User: A histidine, the first of an adjacent pair, sits amid the binding site on my target, a Crp/Fnr family transcriptional regulator from Salinicoccus.

The target is: MFVEYLSSMKVFEALNKEEISAIAEIAYHKNIEKDTHLFHMGEGMTNVYFVVKGNMKIYLIDEEDREQIINFLAKNEMFPHHAILRSDPYLANALSTENSEVVFIDKGTLKV

The starting 77-residue minibinder is: MEELERLKRKYNFYKNIAEEFKKNLERVEEIFSKSDDKDNSEIREKYLERYRKQYIKFLEFVLEKLEKVLEKEKEIQ

Predicted starting complex, target first:
């Protein structure tokens, strides 16, 4: 389940089987319908997300309330990369552009 | 010896994240460089400034992990 997925990712290739299994035990899975926000800019950053399938639009709202696209995240991408440090809120909004699946981990536990 | 290997695995794990972080930062920079919307140059630059600072802080963290590996190697040798 999560172990097979995590083992397939490059970021986890340095870890051994026991370390990956420990992460998988604390990881959560969520199905996200199209056009659903994963998080909003300014929210306290609690989780690191990994896209199992689907797509996430990363965007900002400018002073005229227009969307400014920052990035798109697809299968096997993580976000945010710096979450282990936990000092900052989310810097952007994340919205699913199609039915998606994510795995997410509390940032503090990923550090261990 | 077992502790050294664990420290090496943790260092390499964080190093791999830093490599993905750098790739992501470069992609954001490319997306912004292709934008012709001058009204948004300040918000994009402010976002990039914060994102680059986060990357640098993350690199400092990775260097800390490398230092632990090197320190442990000295103890064994």
């Amino acid at each position: 389940m999560f172990v097979e997925y995590l083992s397939s990712m490059k970021v986890f290739e340095a870890l051994n089987k026991e370390e990956i299994s420990a992460i998988a035990e604390i990881a959560y899975h969520k199905n996200i319908e199209k056009d659903t926000h994963l998080f909003h800019m300014g929210e306290g950053m609690t989780n690191v997300y990994f896209v199992v399938k689907g797509n996430m639009k990363i965007y900002l709202i400018d002073e005229e309330d227009r969307e400014q696209i920052i990035n798109f995240l697809a299968k096997n991408e993580m976000f945010p990369h710096h979450a282990i440090l936990r000092s900052d809120p989310y810097l952007a909004n994340a919205l699913s552009t199609e039915n998606s699946e994510v795995v997410f981990i509390d940032k503090g536990t990923l550090k261990v | 010896m077992e502790e050294l290997e664990r420290l090496k695995r943790k260092y390499n794990f964080y190093k791999n994240i830093a490599e993905e972080f750098k790739k992501n930062l470069e992609r954001v920079e490319e997306i912004f460089s292709k934008s012709d919307d001058k009204d948004n140059s300040e918000i994009r630059e402010k976002y990039l400034e914060r994102y680059r600072k986060q990357y640098i802080k993350f690199l400092e963290f990775v260097l800390e992990k490398l230092e632990k590996v090197l320190e442990k190697e000295k103890e064994i040798q």

How do they meet?

Advisor: The binder's first helix crosses that histidine, target His81, and its second reaches target Leu60, Leu85 and Leu91. All structures and binding changes here are computed, with no measurement to confirm them. Each step is compared with the baseline, the best design so far. Swapped positions are the binder's, and three-letter names are the target's unless marked otherwise.

User: Should I expect arginine 9 to leucine and tyrosine 47 to leucine to boost binding? The arginine forms a salt bridge with Glu19, and the tyrosine rests on Leu60, Ile70 and Leu91.

Advisor: No, expect a steep decline. No reliable bound arrangement emerges, so contacts cannot show which swap is responsible.

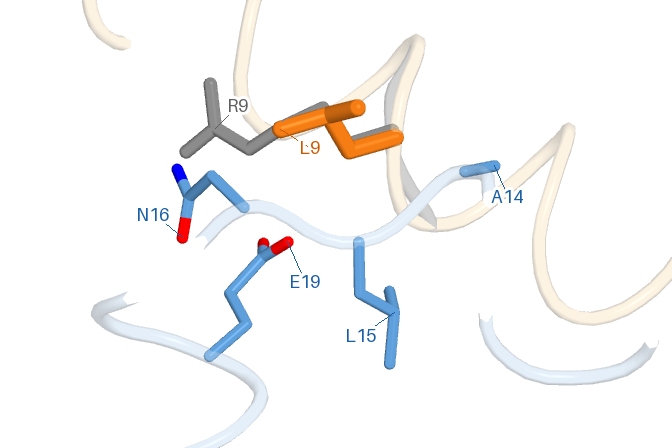
Arginine 9 to leucine, with the old side chain gray, the new one orange, and target residues including Leu15 and Glu19 blue. These views use one predicted model apiece and draw its polar contacts as dashes; the text goes by what most predictions agree on, which may be fewer bonds.

User: Do isoleucine 17 to phenylalanine, arginine 27 to asparagine, asparagine 40 to phenylalanine and phenylalanine 58 to methionine make a stronger partner? The originals touch His81, Glu77, Asp62 and Leu85, respectively.

Advisor: No, a weaker one is predicted. Positions 17 and 58 reach Ile84, but 27 loses its salt bridge and 40 disengages, which may outweigh that packing.

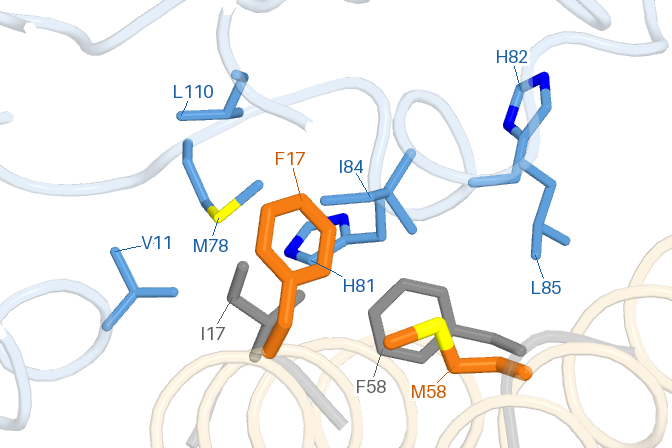
Isoleucine 17 to phenylalanine and phenylalanine 58 to methionine, near Met78, Ile84 and Leu85.

User: Would glutamate 20 to serine with valine 28 to serine be a stronger or weaker candidate? The glutamate lies against Val11, the valine against Ile70 and Asn71.

Advisor: Stronger, the predictions suggest, and this becomes the baseline. Serine 20 hydrogen-bonds to His81, and serine 28 to Asn71 and the Ile70 backbone. Small hydroxyl side chains probably suit these polar groups, though neither swap earns the credit alone.

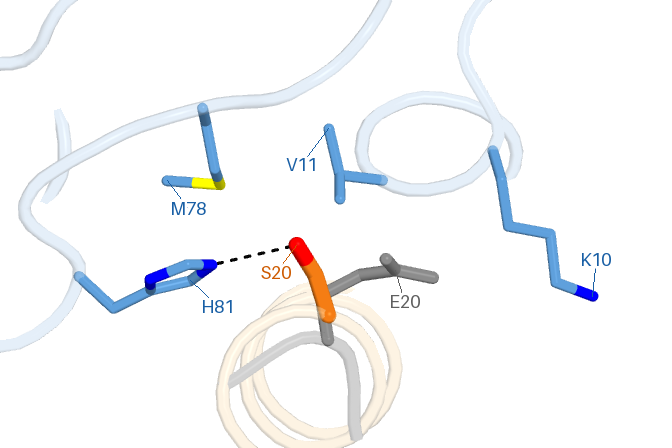
Glutamate 20 to serine, near Val11 and His81.

User: Should I expect a boost from lysine 10 to histidine, isoleucine 43 to proline, tyrosine 51 to arginine and lysine 57 to phenylalanine? Their respective neighbors include Val112, Leu60, His82 and Arg86.

Advisor: No, expect no change. Histidine 10 bonds to Glu19, arginine 51 bonds to His82, and phenylalanine 57 removes a like-charge pairing, while the proline loses Leu60. Gains and losses may cancel.

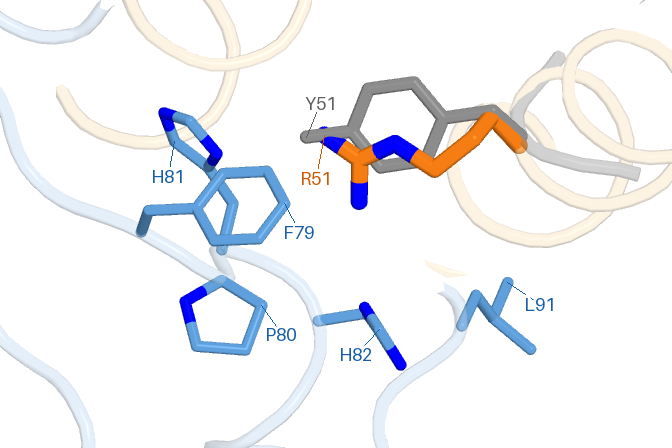
Tyrosine 51 to arginine, near Phe79 and His82.

User: Do arginine 9 to tyrosine and isoleucine 17 to valine make a stronger partner? The arginine pairs with Glu19, and the isoleucine sits against Val11, Met78 and Ile84.

Advisor: No, a weaker one is predicted. The tyrosine hydrogen-bonds to Glu19 and the valine keeps those neighbors, so the cause is unclear.

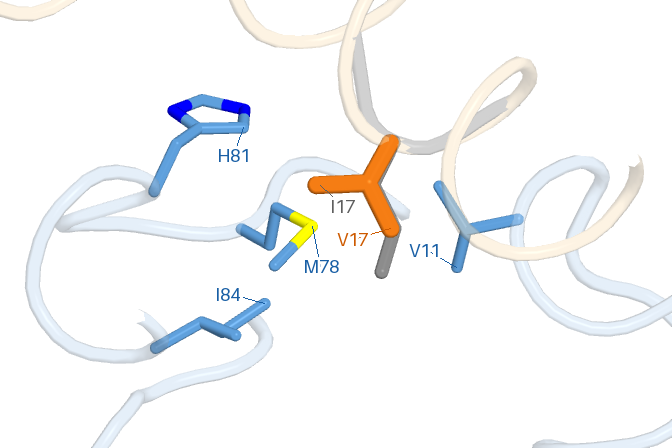
Isoleucine 17 to valine, near Val11, Met78 and Ile84.

User: Would phenylalanine 21 to lysine with tyrosine 51 to leucine be stronger or weaker? Both rings touch His82, and the phenylalanine also meets His81.

Advisor: Much weaker, as modelled. Neither replacement holds His82, and position 21 loses its backbone hydrogen bond to His81. A flexible, charged lysine probably covers the histidine pair less well than a ring.

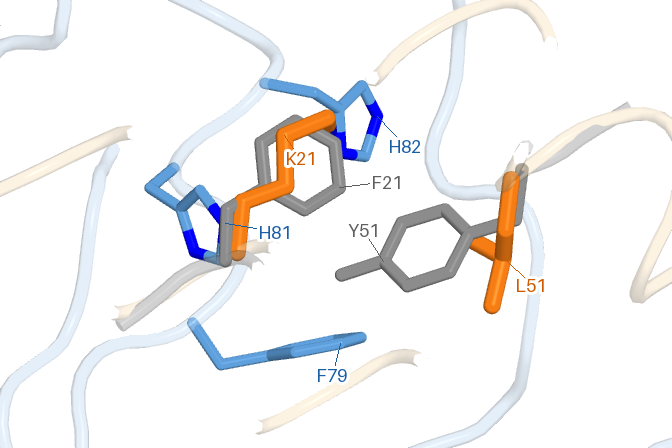
Phenylalanine 21 to lysine and tyrosine 51 to leucine, near His81 and His82.

User: Should asparagine 24 to glycine and tyrosine 51 to serine boost binding? The asparagine contacts Asn71, Phe79 and His81, and the tyrosine His82.

Advisor: No, expect no change. The glycine keeps a backbone bond to Asn71, while the serine makes no lasting contact. Tyrosine 51 looks dispensable, which points to lysine 21 as the previous step's likelier problem.

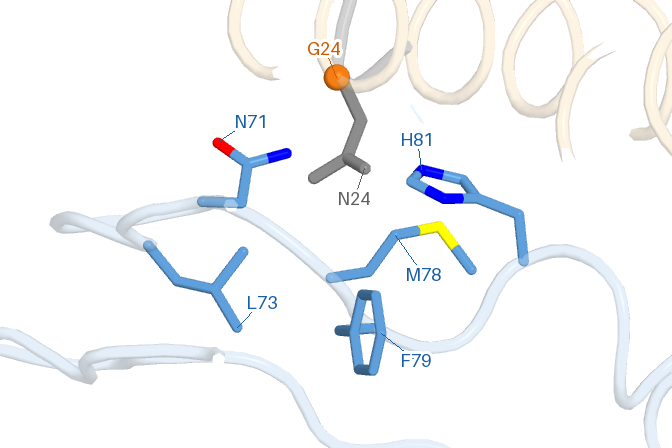
Asparagine 24 to glycine, near Asn71, Phe79 and His81.

User: Do phenylalanine 21 to tryptophan and glutamine 54 to threonine make a stronger partner? Both originals lean on His82.

Advisor: No, an equivalent one is predicted. The threonine only grazes the target, but the tryptophan keeps both histidines, suggesting that either aromatic ring serves.

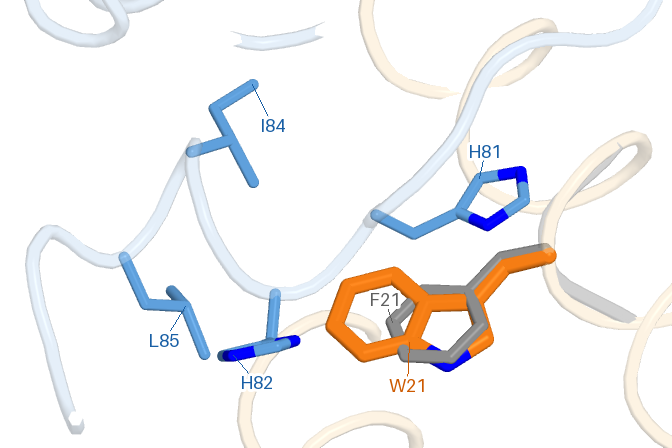
Phenylalanine 21 to tryptophan, near His81 and His82.

User: Would serine 20 to methionine with serine 28 to valine be stronger or weaker? The first serine bonds to His81, the second to Ile70 and Asn71.

Advisor: Far weaker, by prediction. The methionine settles against Val11 and Met78, and the valine against Ile70 and Asn71. Nonpolar contact apparently cannot replace the serines' hydrogen bonds.

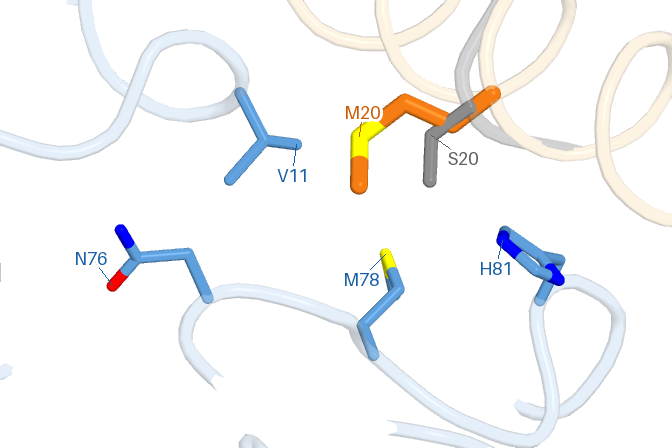
Serine 20 to methionine, near Val11, Met78 and His81.

User: Should serine 20 to leucine and asparagine 40 to glutamate boost binding? The originals hydrogen-bond to His81 and Asp62, respectively.

Advisor: No, expect a large decline. The leucine trades His81 for Val11 and Met78, as methionine does, which hints at a shared cause. The glutamate pairs with Arg66 but sits near the negative Asp62, so repulsion may contribute.

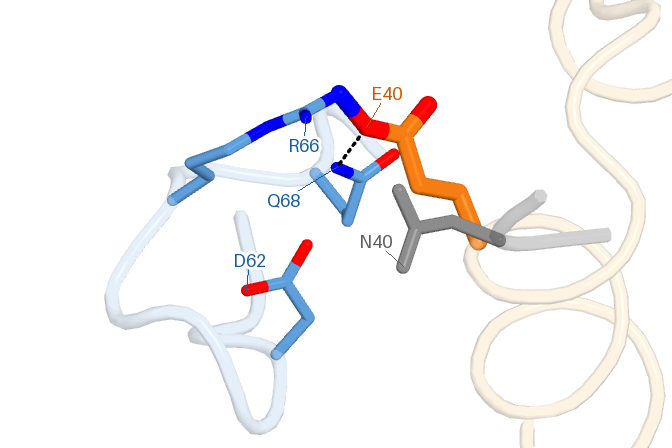
Asparagine 40 to glutamate, near Asp62, Arg66 and Gln68.

User: Do asparagine 24 to glutamine and asparagine 40 to serine make a stronger partner? The old side chains bond to Asn71 and Asp62, respectively.

Advisor: No, an equivalent one is predicted. The glutamine's side chain bonds to the Met78 backbone and the serine to Gln68, plausibly an even exchange.

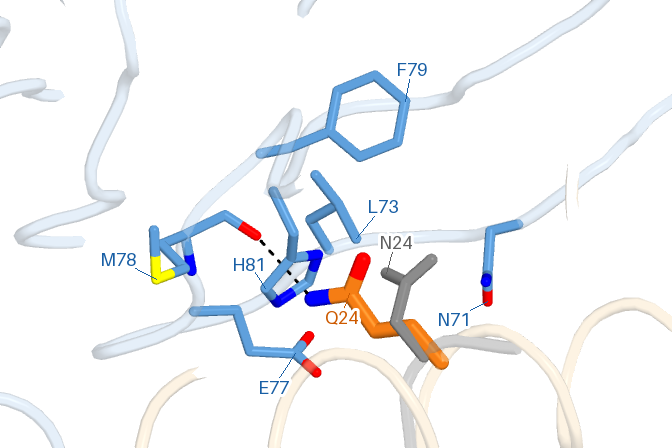
Asparagine 24 to glutamine, near Asn71, Leu73 and Met78.

User: Would phenylalanine 13 to methionine, arginine 44 to valine, arginine 50 to tyrosine and glutamine 54 to leucine be stronger or weaker together? Position 13 touches Val11, Phe12 and Leu15; 44 touches Ile69 and Ile70; 50 touches Leu91; and 54 touches His82.

Advisor: Stronger, as modelled, and all four join the baseline. The methionine lies against Phe12, Leu15 and Leu110, the valine against Gln68 and Ile70, and the leucine against His82 and Arg86. The tyrosine keeps Leu91 and adds hydrogen bonds to Arg86 and Asp88. A ring tipped with a hydroxyl plausibly suits that mixed surface, but no swap is isolated.

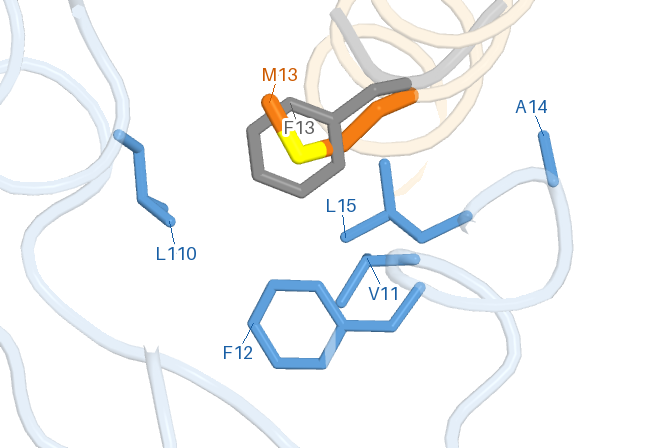
Phenylalanine 13 to methionine, near Phe12, Leu15 and Leu110.

User: Should I expect a boost from arginine 9 to glutamate, phenylalanine 21 to serine, serine 28 to aspartate and phenylalanine 58 to valine? In order, the originals contact Glu19, both histidines, Asn71 and Leu85.

Advisor: No, expect a sharp decline. The binder cannot be placed with confidence, so repulsion from Glu19 and lost aromatic packing are only guesses.

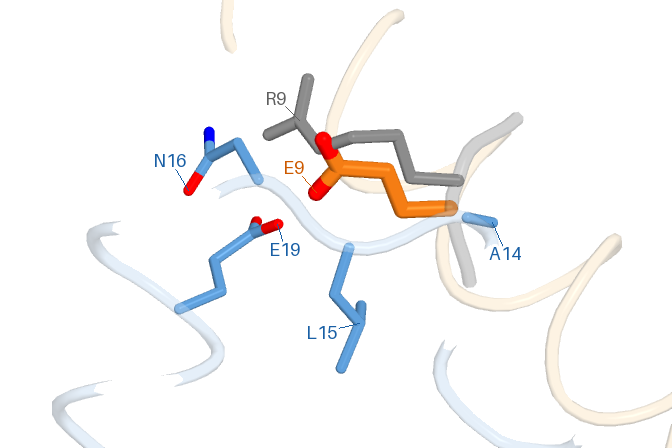
Arginine 9 to glutamate, near Asn16 and Glu19.

User: Do asparagine 24 to glutamine and serine 35 to lysine make a stronger partner? The asparagine bonds to Asn71, while the serine, in the loop, has no regular contact.

Advisor: No, an equivalent one is predicted. The glutamine again finds the Met78 backbone, and the lysine bonds to Gln68, apparently adding little.

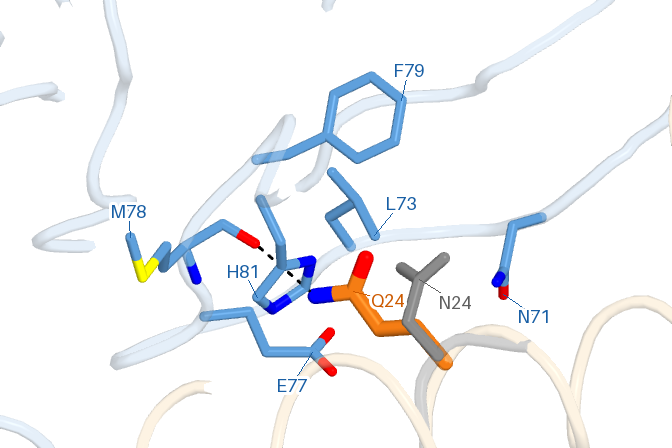
Asparagine 24 to glutamine, near Leu73, Met78 and His81.

User: Would arginine 9 to tyrosine, serine 28 to tryptophan, aspartate 37 to asparagine and lysine 57 to alanine be stronger or weaker? The arginine pairs with Glu19, the serine bonds to Ile70 and Asn71, and the others merely brush the target.

Advisor: Weaker, the predictions suggest. The tyrosine touches Glu19 without a salt bridge, and the tryptophan lies on Leu60 and Ile70 without the serine's bonds. Bulk at 28 may be part of the cost.

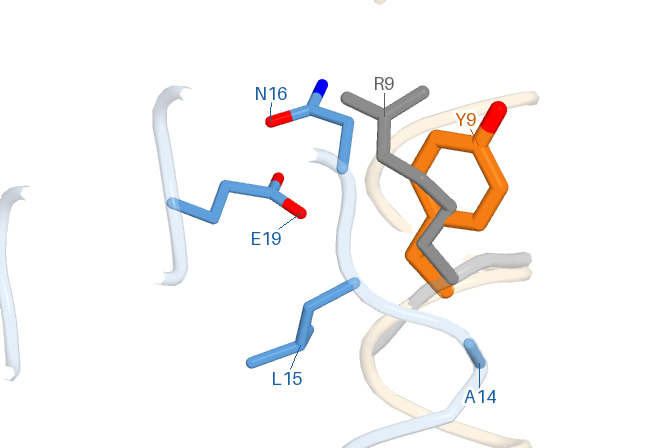
Arginine 9 to tyrosine, near Ala14, Leu15 and Glu19.

User: Should arginine 9 to serine, asparagine 24 to histidine, aspartate 37 to asparagine and lysine 57 to isoleucine boost binding? The first two originals engage Glu19 and Asn71, and the others skim Gln68 and Leu85.

Advisor: No, expect no change. The serine bonds to the Ala14 backbone and the histidine keeps Asn71. The Glu19 salt bridge thus seems replaceable, and its loss alone is unlikely to explain the earlier declines.

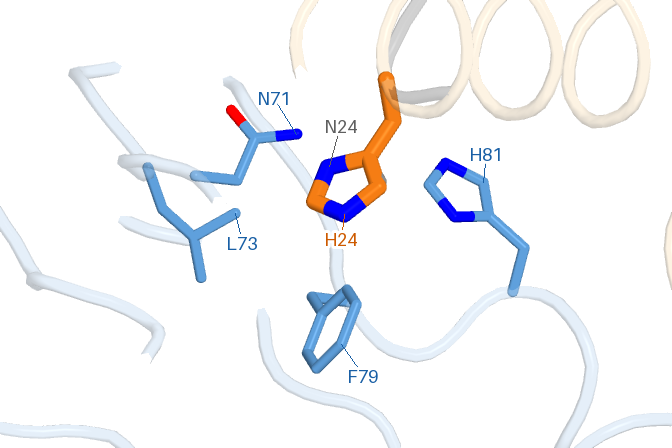
Asparagine 24 to histidine, near Asn71, Phe79 and His81.

User: Do tyrosine 14 to proline and arginine 27 to isoleucine make a stronger partner? The tyrosine bonds to the Leu110 and Lys111 backbones, and the arginine to Asn71, Phe72 and Glu77.

Advisor: No, a far weaker one is predicted, with no trustworthy complex to inspect. Proline may disrupt the first helix, and isoleucine cannot supply arginine's polar bonds.

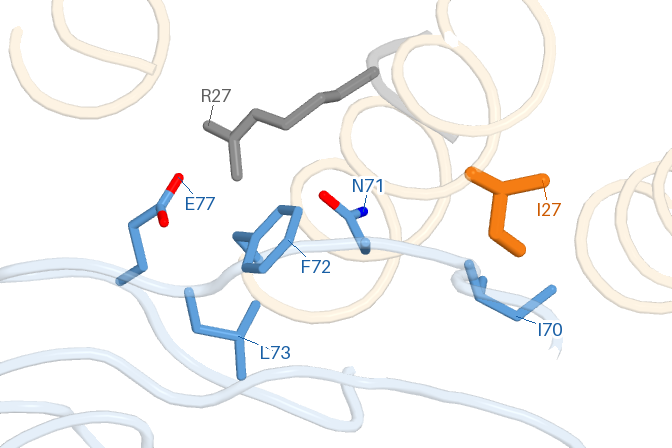
Arginine 27 to isoleucine, overlaid on the earlier design's pose, near Asn71, Phe72 and Glu77.

User: Would aspartate 37 to leucine, asparagine 40 to histidine, valine 44 to isoleucine and tyrosine 51 to lysine be stronger or weaker? The asparagine bonds to Asp62 and Arg66, the valine meets Gln68 and Ile70, and the others make glancing contact.

Advisor: Neither; it is modelled as equivalent. The isoleucine keeps the valine's neighbors and the lysine stays marginal. Both loop positions disengage, suggesting that their contacts matter little.

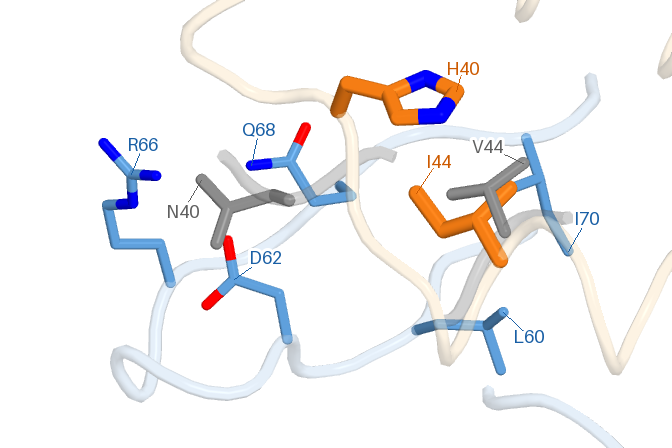
Valine 44 to isoleucine and asparagine 40 to histidine, near Asp62, Gln68 and Ile70.

User: Should lysine 10 to phenylalanine and asparagine 12 to glycine boost binding? The lysine bonds to the Val112 backbone, and the asparagine grazes Ala14.

Advisor: No, expect no change. The ring meets Leu15, Glu19 and Val112, perhaps offsetting the lost bond, and the glycine remains peripheral.

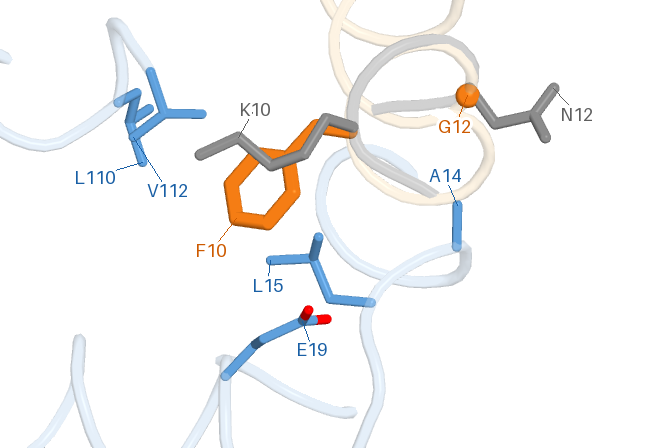
Lysine 10 to phenylalanine and asparagine 12 to glycine, near Ala14, Glu19 and Val112.

User: Which design comes out best overall?

Advisor: The one carrying serines 20 and 28, methionine 13, valine 44, tyrosine 50 and leucine 54. It is predicted to bind far better than the start, with a confidently modelled interface.

Its sequence is: MEELERLKRKYNMYKNIAESFKKNLERSEEIFSKSDDKDNSEIVEKYLEYYRKLYIKFLEFVLEKLEKVLEKEKEIQ

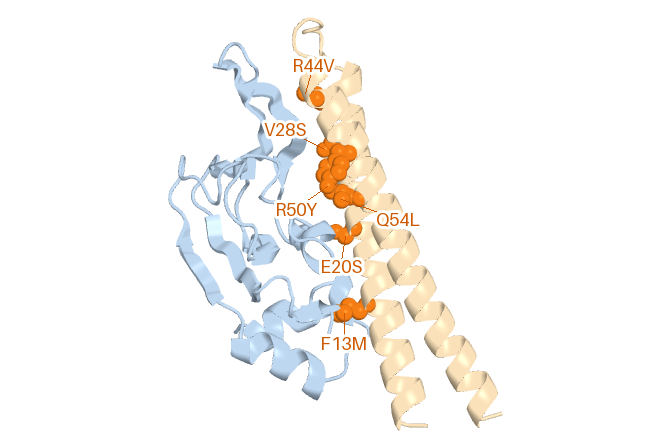
The final complex, with the target pale blue, the binder pale orange and side chains that differ from the start as orange spheres.

User: What does this target want from a binder?

Advisor: At the center, the predictions favor small hydrogen-bonding side chains at binder positions 20 and 28, facing His81 and the Ile70–Asn71 strand, plus an aromatic ring at 21 over the histidine pair. Around that, they favor methionine 13, a branched nonpolar residue at 44, tyrosine 50 and leucine 54 as a group. They also support keeping binder Tyr14, Ile17, Arg27, Tyr47 and Phe58, though only through combined swaps. Positions 10, 24 and 51 tolerate variety.

They argue against bulky or nonpolar residues at 20 and 28, losing the ring at 21, and probably proline within the first helix.